# Nanobody substitutions against a Caudoviricetes virion structural protein

The target was a virion structural protein from an unclassified Caudoviricetes virus, possibly a single domain of it.

Target sequence: MSLAGAILISTTIVSGIYAGGSSETTTKMESIDSCWKAVGAIQDTTAANGTKVKVVRTQAGVVLEYEFDNKNIRREMSCVSM

Starting nanobody, numbered sequentially along the chain: QVQLVESGGGSVQPGESLRLSCQASGRSIRLYDMAWYRQAPGKQRELVARIDMFGRTKYGDSAWGRFTISRDNTRNTVYLQMTSLNVEDTAVYYCNGGIENYWGDGGVEDYWGRGTQVTVSS

Backbone model:
């Protein structure tokens, strides 16, 4: 039986003059389409309030690079079908 | 390089429907924002519809409520479903694909098809 839906995979890498770290989250989405729309919403929200965000489109999805609270943040997002 | 080839144009009567297709080749359109534009004789080219890489859509004033853009990344194709056509929709319809670089470092890509004629007349 095929499962409908998708997984949003988000990996956040934090670095700076302090020790860095990384984390990964996965979120079930109702569909591949809703997953990509969620990625777009995260991109827009991250850039809100004048945050300078570098957006890189990759084969896997989208990478956001920006500074927040004196840290360098790299957030990699992709959608995979379930 | 990306090549875009439009099809599905033709002559129809007012009130009828047409579906335009844009077949892309050379690269997958998955990373691209795609759009349909049109140009009638003596007028400037105008946006009809666009759909970004995330599937979010926006429509020009002339198309709102009557036309639907969609994309099928597995077939590398973009569609424009046009309904309730009127004579003012007569134009050459162009497919457009591109990448907008968010922070402006010069990585813009922009591709255009050669167009397909749509003629609405009684």
């Amino acid at each position: 039986m095929s499962l409908a839906g998708a997984i949003l995979i988000s990996t956040t890498i934090v670095s700076g003059i302090y020790a860095g770290g990384s984390s990964e989250t996965t979120t079930k989405m109702e569909s591949i389409d809703s997953c990509w729309k969620a990625v777009g919403a995260i991109q827009d929200t991250t850039a809100a309030n004048g945050t300078k965000v570098k957006v890189v489109r990759t084969q896997a999805g989208v990478v956001l690079e920006y500074e927040f609270d004196n840290k360098n943040i790299r957030r990699e997002m992709s959608c995979v079908s379930m | 390089q990306v090549q875009l080839v439009e099809s599905g144009g033709g002559s129809v009567q007012p009130g009828e429907s047409l579906r335009l297709s844009c077949q892309a080749s050379g690269r997958s359109i998955r990373l691209y924002d795609m759009a349909w534009y049109r140009q009638a004789p003596g007028k400037q080219r105008e946006l009809v519809a666009r759909i970004d890489m995330f599937g979010r859509t926006k429509y020009g004033d002339s198309a709102w409520g009557r036309f639907t853009i969609s994309r099928d990344n597995t077939r590398n194709t973009v569609y424009l479903q046009m309904t309730s056509l009127n004579v003012e929709d007569t134009a050459v319809y162009y497919c457009n694909g591109g990448i907008e670089n968010y922070w402006g470092d010069g990585g813009v890509e922009d591709y255009w098809g050669r167009g397909t004629q749509v003629t609405v007349s009684s």

All structures and binding effects described here came from computational prediction, not from measurement.

## Mutant 1

The predicted effect of arginine 30 to leucine, leucine 31 to arginine and tyrosine 32 to arginine on binding was strongly detrimental. In the starting CDR1, Arg30 hydrogen-bonded to the backbone of target Thr58 and Gln59, while Leu31 rested on Thr58 and made a backbone hydrogen bond to target Arg57. The mutant could not be placed reliably. Two new positive charges near Arg57 may have been unwelcome.

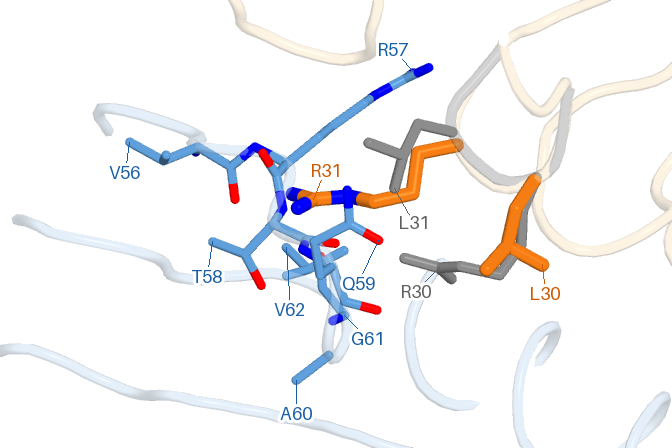
Arginine 30 to leucine and leucine 31 to arginine, overlaid on the earlier pose near target Arg57 to Gln59, with old side chains gray, new ones orange and target residues blue. Throughout, dashed lines are the polar contacts of just the one model drawn; some don't hold up in repeat predictions, and the text doesn't count them.

## Mutant 2

Phenylalanine 54 to histidine with isoleucine 99 to tryptophan: probably a much worse binder, by prediction. Phe54 in CDR2 had lain against target Trp36, Val39, Gly40, Gln43 and Val62, a largely nonpolar, mostly helical patch that histidine would be expected to suit less well. Ile99 in CDR3 had only grazed target Arg57. No dependable pose emerged to separate the two effects.

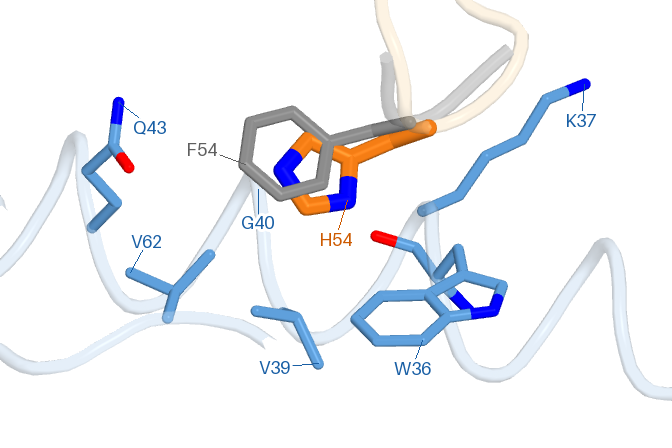
Phenylalanine 54 to histidine, overlaid on the earlier pose beside target Trp36, Val39, Gly40 and Gln43.

## Mutant 3

Binding with arginine 30 to tyrosine, leucine 31 to threonine and tryptophan 103 to aspartate was predicted to worsen sharply. Besides altering both CDR1 contacts, this removed the ring that had leaned on target Lys54. Aspartate could in principle pair with that lysine, but the modelled complex was too uncertain to tell.

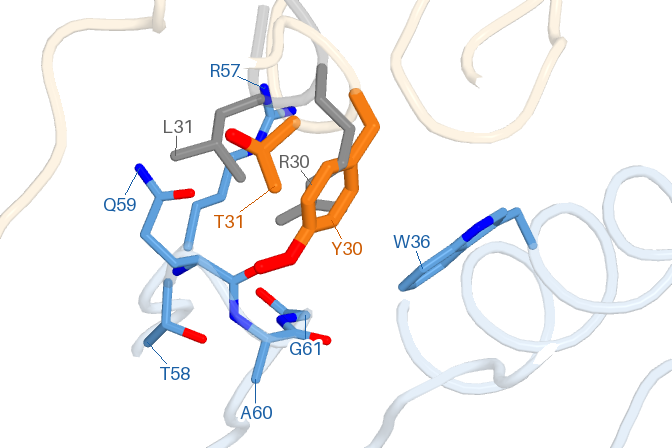
Arginine 30 to tyrosine and leucine 31 to threonine near target Arg57, Thr58 and Gln59.

## Mutant 4

The computed effect of arginine 30 to lysine, phenylalanine 54 to tyrosine and isoleucine 99 to valine was detrimental. Although all three substitutions were conservative, the pose became unreliable. Lysine offers fewer hydrogen-bond donors to the target backbone than arginine, and tyrosine would bring a hydroxyl to the nonpolar patch. Either could have contributed.

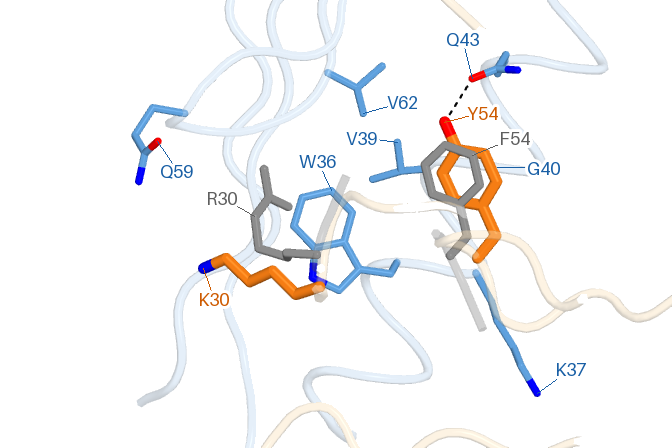
Phenylalanine 54 to tyrosine and arginine 30 to lysine with target Trp36, Gln43, Gln59 and Val62.

## Mutant 5

Leucine 31 to phenylalanine, glycine 98 to isoleucine and asparagine 101 to arginine: a much weaker binder, according to the prediction. Leu31 and, marginally, Gly98 had both met target Arg57, while Asn101 had no consistent partner. Extra bulk might have crowded that arginine, though there was no trustworthy pose to check.

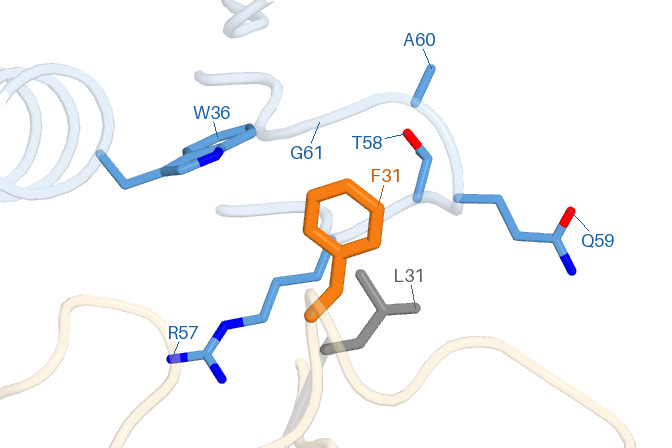
Leucine 31 to phenylalanine beside target Trp36, Arg57 and Thr58.

## Mutant 6

Binding with leucine 31 to tyrosine and tyrosine 102 to isoleucine was expected to fall steeply. Tyr102 had packed against Val55 on a target strand, and Leu31 against Thr58. This second aromatic at binder position 31 also gave no credible placement, suggesting limited room there. The starting design remained the current lead.

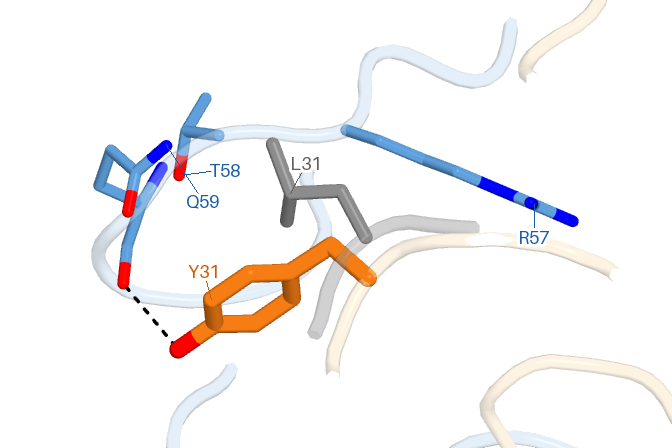
Leucine 31 to tyrosine next to target Arg57, Thr58 and Gln59.

## Mutant 7

The predicted effect of arginine 30 to isoleucine, leucine 31 to glycine and tyrosine 102 to serine was favorable. Ile30 exchanged the arginine's hydrogen bonds for packing against target Trp36, Gln59 and Ala60. Gly31 gave up Thr58 but kept the bond to Arg57, which needs no side chain. Ser102 only brushed target Val53 and Val55.

Elsewhere, binder Ser28 gained a backbone hydrogen bond to Gln59 and binder Met53 reached Trp36 and Gly61, while binder Arg56 lost its hold on Gly40. Glycine may have let CDR1 settle closer to the target loop, but no substitution was tested alone. All three were carried forward in the new lead.

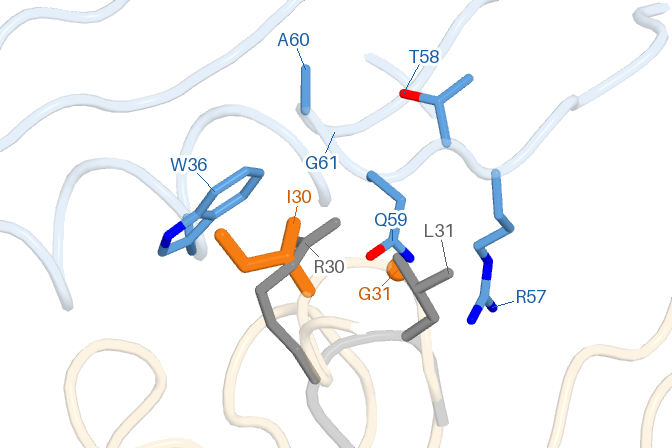
Arginine 30 to isoleucine and leucine 31 to glycine with target Trp36 and Arg57 to Ala60.

## Mutant 8

Serine 28 to alanine with phenylalanine 54 to methionine: predicted to be a far poorer binder than the current lead, with no reliable pose. Ser28 had bonded to target Gln59 through backbone, which alanine could in principle preserve. Suspicion therefore fell more on methionine, which is hydrophobic but lacks a rigid, flat face for the Trp36 patch.

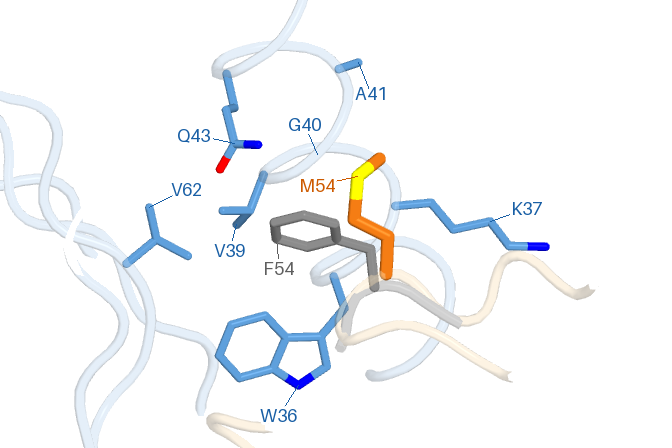
Phenylalanine 54 to methionine, overlaid on the earlier pose near target Trp36, Val39, Gly40 and Val62.

## Mutant 9

Modelled binding with serine 28 to asparagine and isoleucine 30 to valine worsened. Asn28 retained the backbone bond to target Gln59, but Val30 touched only Trp36, losing Gln59 and Ala60. Reduced contact with that loop may have outweighed a new salt bridge between binder Asp105 and target Lys54.

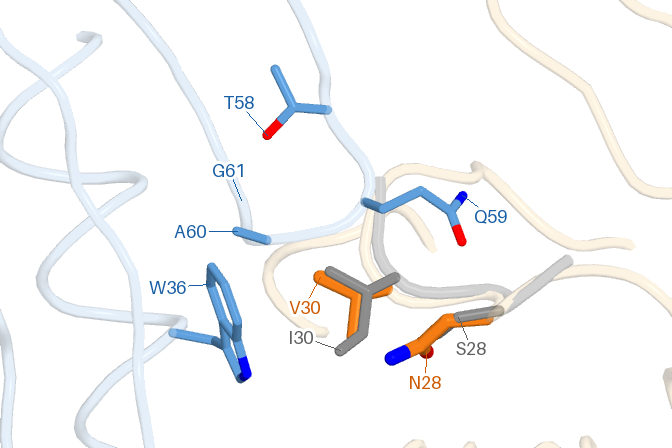
Isoleucine 30 to valine and serine 28 to asparagine near target Trp36, Gln59 and Ala60.

## Mutant 10

The effect of isoleucine 30 to threonine and glycine 55 to tyrosine on binding was computed to be favorable. Thr30 lost target Ala60 but, unlike the similarly sized valine, kept both Trp36 and Gln59. In CDR2, Gly55 had scarcely reached target Lys37, whereas Tyr55 packed against Asp33, Trp36 and Lys37 of the target helix.

Tyrosine plausibly suited this mixed surface, since its ring can lie along a lysine's carbon chain while its hydroxyl tolerates nearby charges. That added coverage was the likelier source of the gain, though it was not isolated. Both substitutions joined the current lead.

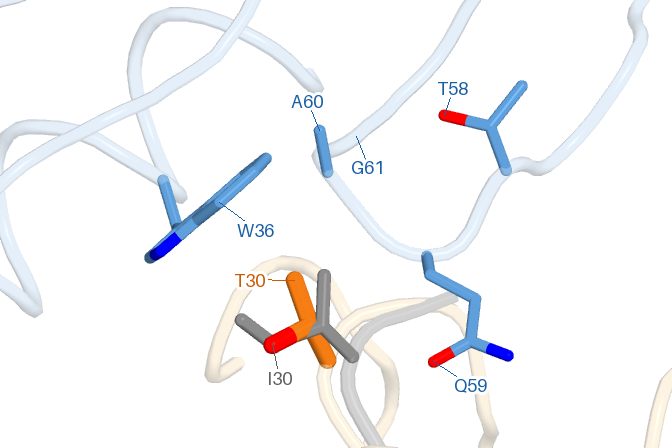
Isoleucine 30 to threonine beside target Trp36, Gln59 and Ala60.

## Mutant 11

Threonine 30 to arginine, glycine 31 to leucine and tyrosine 55 to glycine: in the prediction, a much worse binder. These reversions left only Ser102 different from the start. Arg30 recovered its bonds to the target backbone, Leu31 packed on Arg57 and Thr58, and CDR2 regained contacts with Gly40 and Val62.

However, binder positions 30, 53 and 55 all lost target Trp36, and binder Arg27 and Ser28 lost Gln59. Enclosing the tryptophan and holding the glutamine apparently mattered more than the restored contacts.

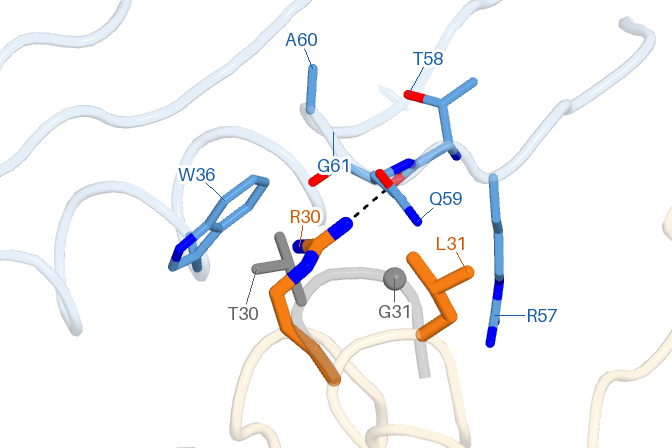
Threonine 30 to arginine and glycine 31 to leucine with target Trp36, Arg57, Thr58 and Gln59.

## Mutant 12

Binding with arginine 27 to phenylalanine and aspartate 33 to proline was predicted to deteriorate badly, and the pose was uncertain. Arg27 had rested on target Gln59, and the binder's Asp33 had formed a salt bridge with target Arg57. Proline removed that charge and could also have distorted the end of CDR1.

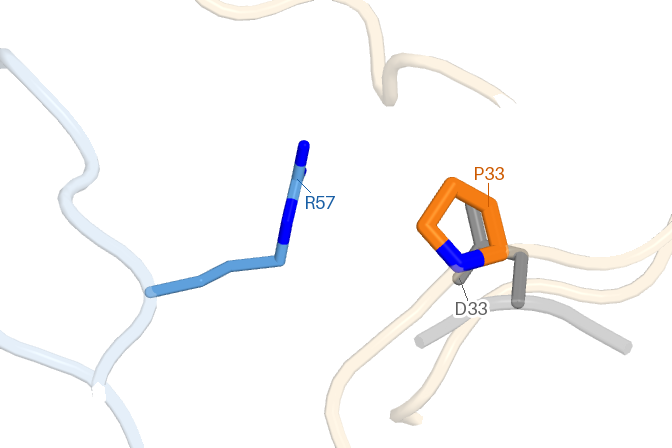
Binder aspartate 33 to proline opposite target Arg57.

## Mutant 13

The modelled effect of serine 28 to methionine, tyrosine 32 to glutamate and phenylalanine 54 to leucine was severely detrimental. In the current lead, Phe54 combined its packing with a backbone-to-backbone hydrogen bond to target Lys37, and leucine may have filled the site less well. Tyr32 had only skimmed target Arg57. Without a dependable pose, neither a glutamate pairing there nor the Ser28 bond to Gln59 could be assessed.

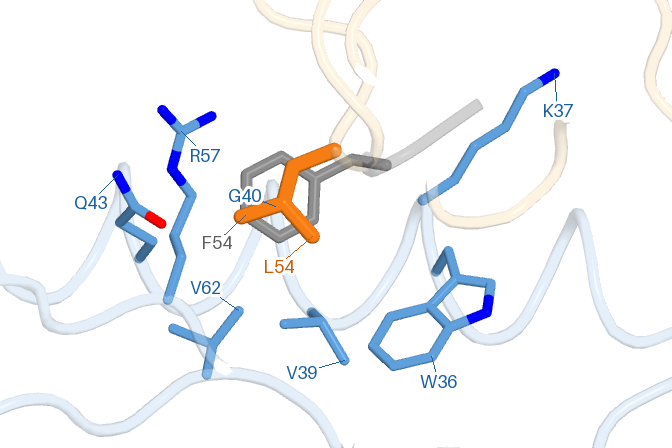
Phenylalanine 54 to leucine among target Trp36, Lys37, Val39, Gly40 and Gln43.

## Mutant 14

Glycine 31 to glutamate with arginine 56 to phenylalanine: expected to bind far more weakly, with no convincing placement. Phenylalanine could not replace the salt bridge from binder Arg56 to target Asp44. Glutamate also put a side chain back where glycine had bonded to target Arg57, so either substitution could have been responsible.

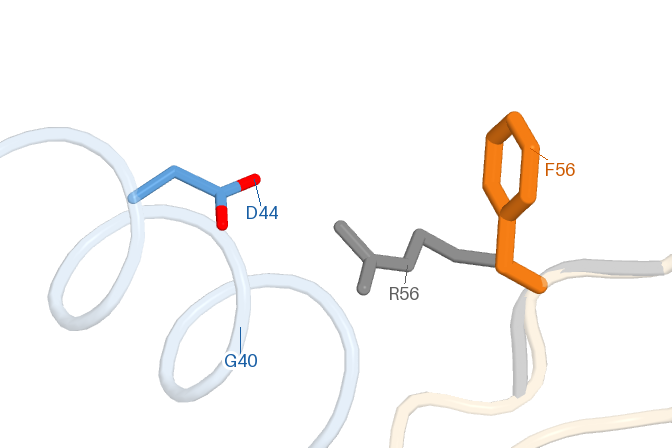
Arginine 56 to phenylalanine, overlaid on the earlier pose near target Gly40 and Asp44.

## Mutant 15

Predicted binding with aspartate 33 to glutamine and tyrosine 55 to leucine worsened greatly. The neutral Gln33 lost the salt bridge to target Arg57 and found no stable partner, and the bond from binder Gly31 to Arg57 vanished too. Leu55 still met target Asp33 and Lys37, but neither it nor Phe54 touched Trp36. Each substitution thus seemed to loosen a different anchor.

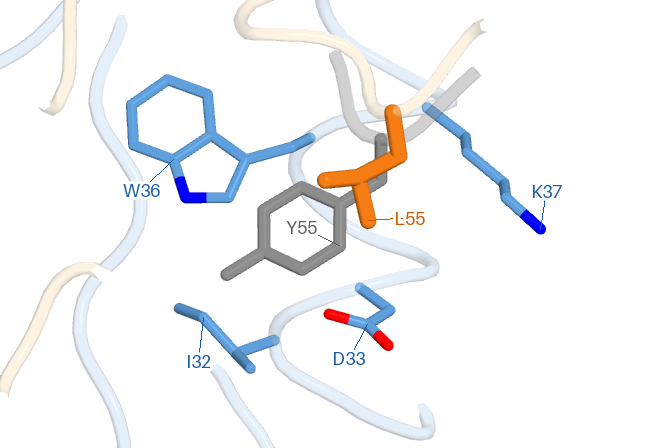
Tyrosine 55 to leucine against target Asp33, Trp36 and Lys37.

## Mutant 16

The computed effect of methionine 53 to threonine, phenylalanine 54 to alanine and glycine 98 to proline was highly detrimental. Met53 had spanned target Trp36, Arg57 and Gly61. Shortening it along with Phe54 probably hollowed out the nonpolar center of the interface, while proline may have strained CDR3. The model settled on no reliable arrangement.

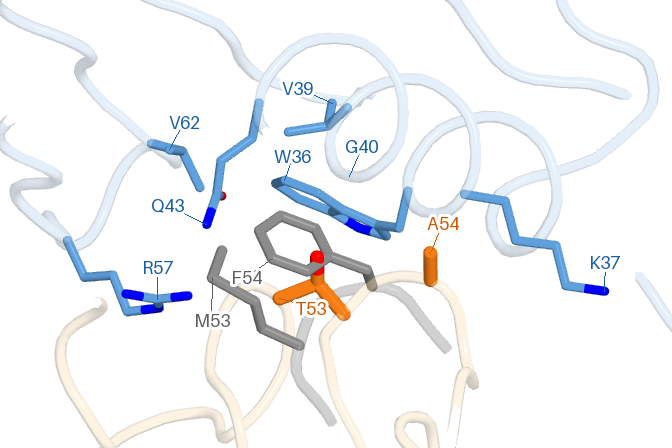
Methionine 53 to threonine and phenylalanine 54 to alanine near target Trp36, Val39 and Arg57.

## Mutant 17

Aspartate 33 to valine, methionine 53 to glutamine and phenylalanine 54 to methionine: again a much poorer binder by prediction, without a clear pose. Valine removed the charge facing target Arg57, glutamine brought a polar amide next to Trp36, and methionine replaced the ring on the helix. Their individual costs could not be separated.

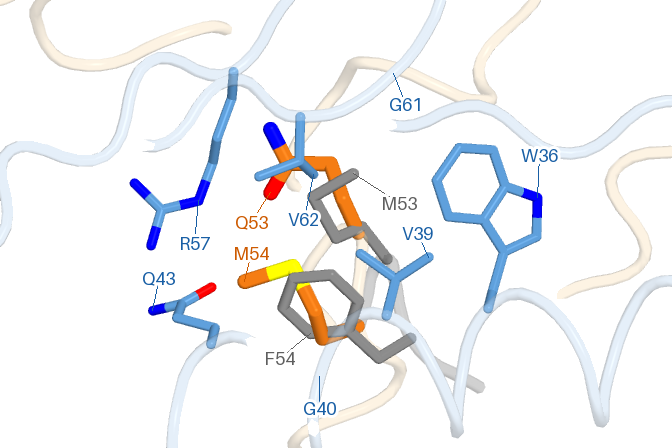
Methionine 53 to glutamine and phenylalanine 54 to methionine with target Trp36, Arg57 and Gly61.

## Mutant 18

Binding with phenylalanine 54 to histidine and tyrosine 55 to asparagine was predicted to drop sharply. The two original rings had covered the target helix from Asp33 to Gln43, both touching Trp36. Smaller, more polar residues presumably buried less of it, although the mutant's position was too doubtful to confirm this.

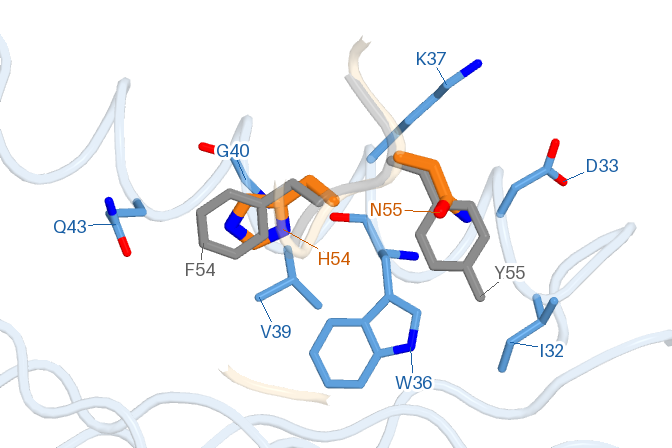
Phenylalanine 54 to histidine and tyrosine 55 to asparagine, overlaid on the earlier pose along target Asp33, Trp36, Lys37 and Gln43.

## Mutant 19

The predicted effect of arginine 27 to asparagine, isoleucine 99 to tyrosine and asparagine 101 to threonine was roughly neutral. Asn27 kept the packing on target Gln59 and added a hydrogen bond, perhaps offsetting the one lost from Ser28. Tyr99 leaned on target Arg57, as Ile99 did in the current lead, and position 101 still had no steady partner. These substitutions were not kept.

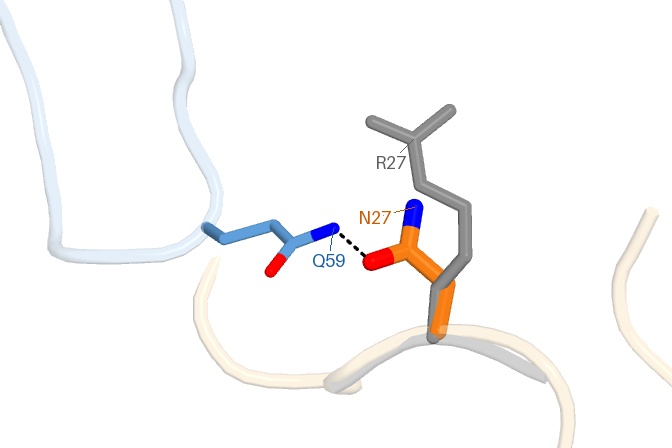
Arginine 27 to asparagine beside target Gln59.

## What the predictions favor against this target

The best design was mutant 10, carrying Thr30, Gly31, Tyr55 and Ser102. It was predicted to bind far better than the start, with a moderately confident interface.

Final sequence: QVQLVESGGGSVQPGESLRLSCQASGRSITGYDMAWYRQAPGKQRELVARIDMFYRTKYGDSAWGRFTISRDNTRNTVYLQMTSLNVEDTAVYYCNGGIENSWGDGGVEDYWGRGTQVTVSS

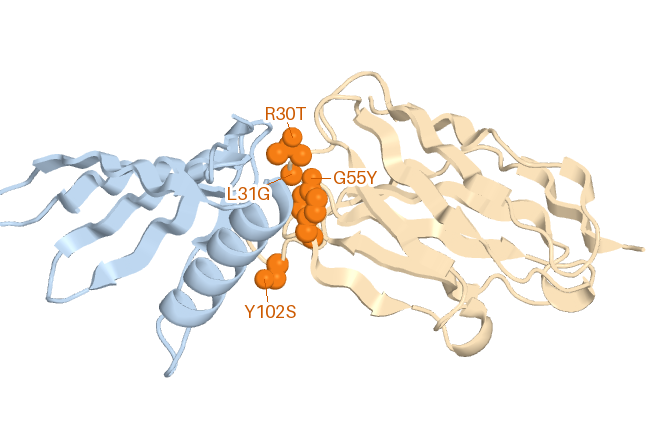
The final complex, with the target pale blue, the binder pale orange and side chains differing from the start as orange spheres.

The predictions favor surrounding target Trp36 and its helix with a long nonpolar residue at binder position 53, phenylalanine at 54 and tyrosine at 55. Every mutant that replaced Phe54 fared worse, though each carried other substitutions. In CDR1, they favor threonine or isoleucine at 30, touching both Trp36 and Gln59, and glycine at 31, bonding to Arg57 through its backbone.

Complementary charges complete the modelled interface: binder Asp33 with target Arg57, binder Arg56 with target Asp44, and binder Asp105, which was never varied, with target Lys54. Binder positions 27, 99 and 101 appear more tolerant, and the best design did without a ring at 102.

The predictions argue against bulk at binder position 31, smaller or more polar residues at 53 to 55, and loss of the charges at 33 or 56.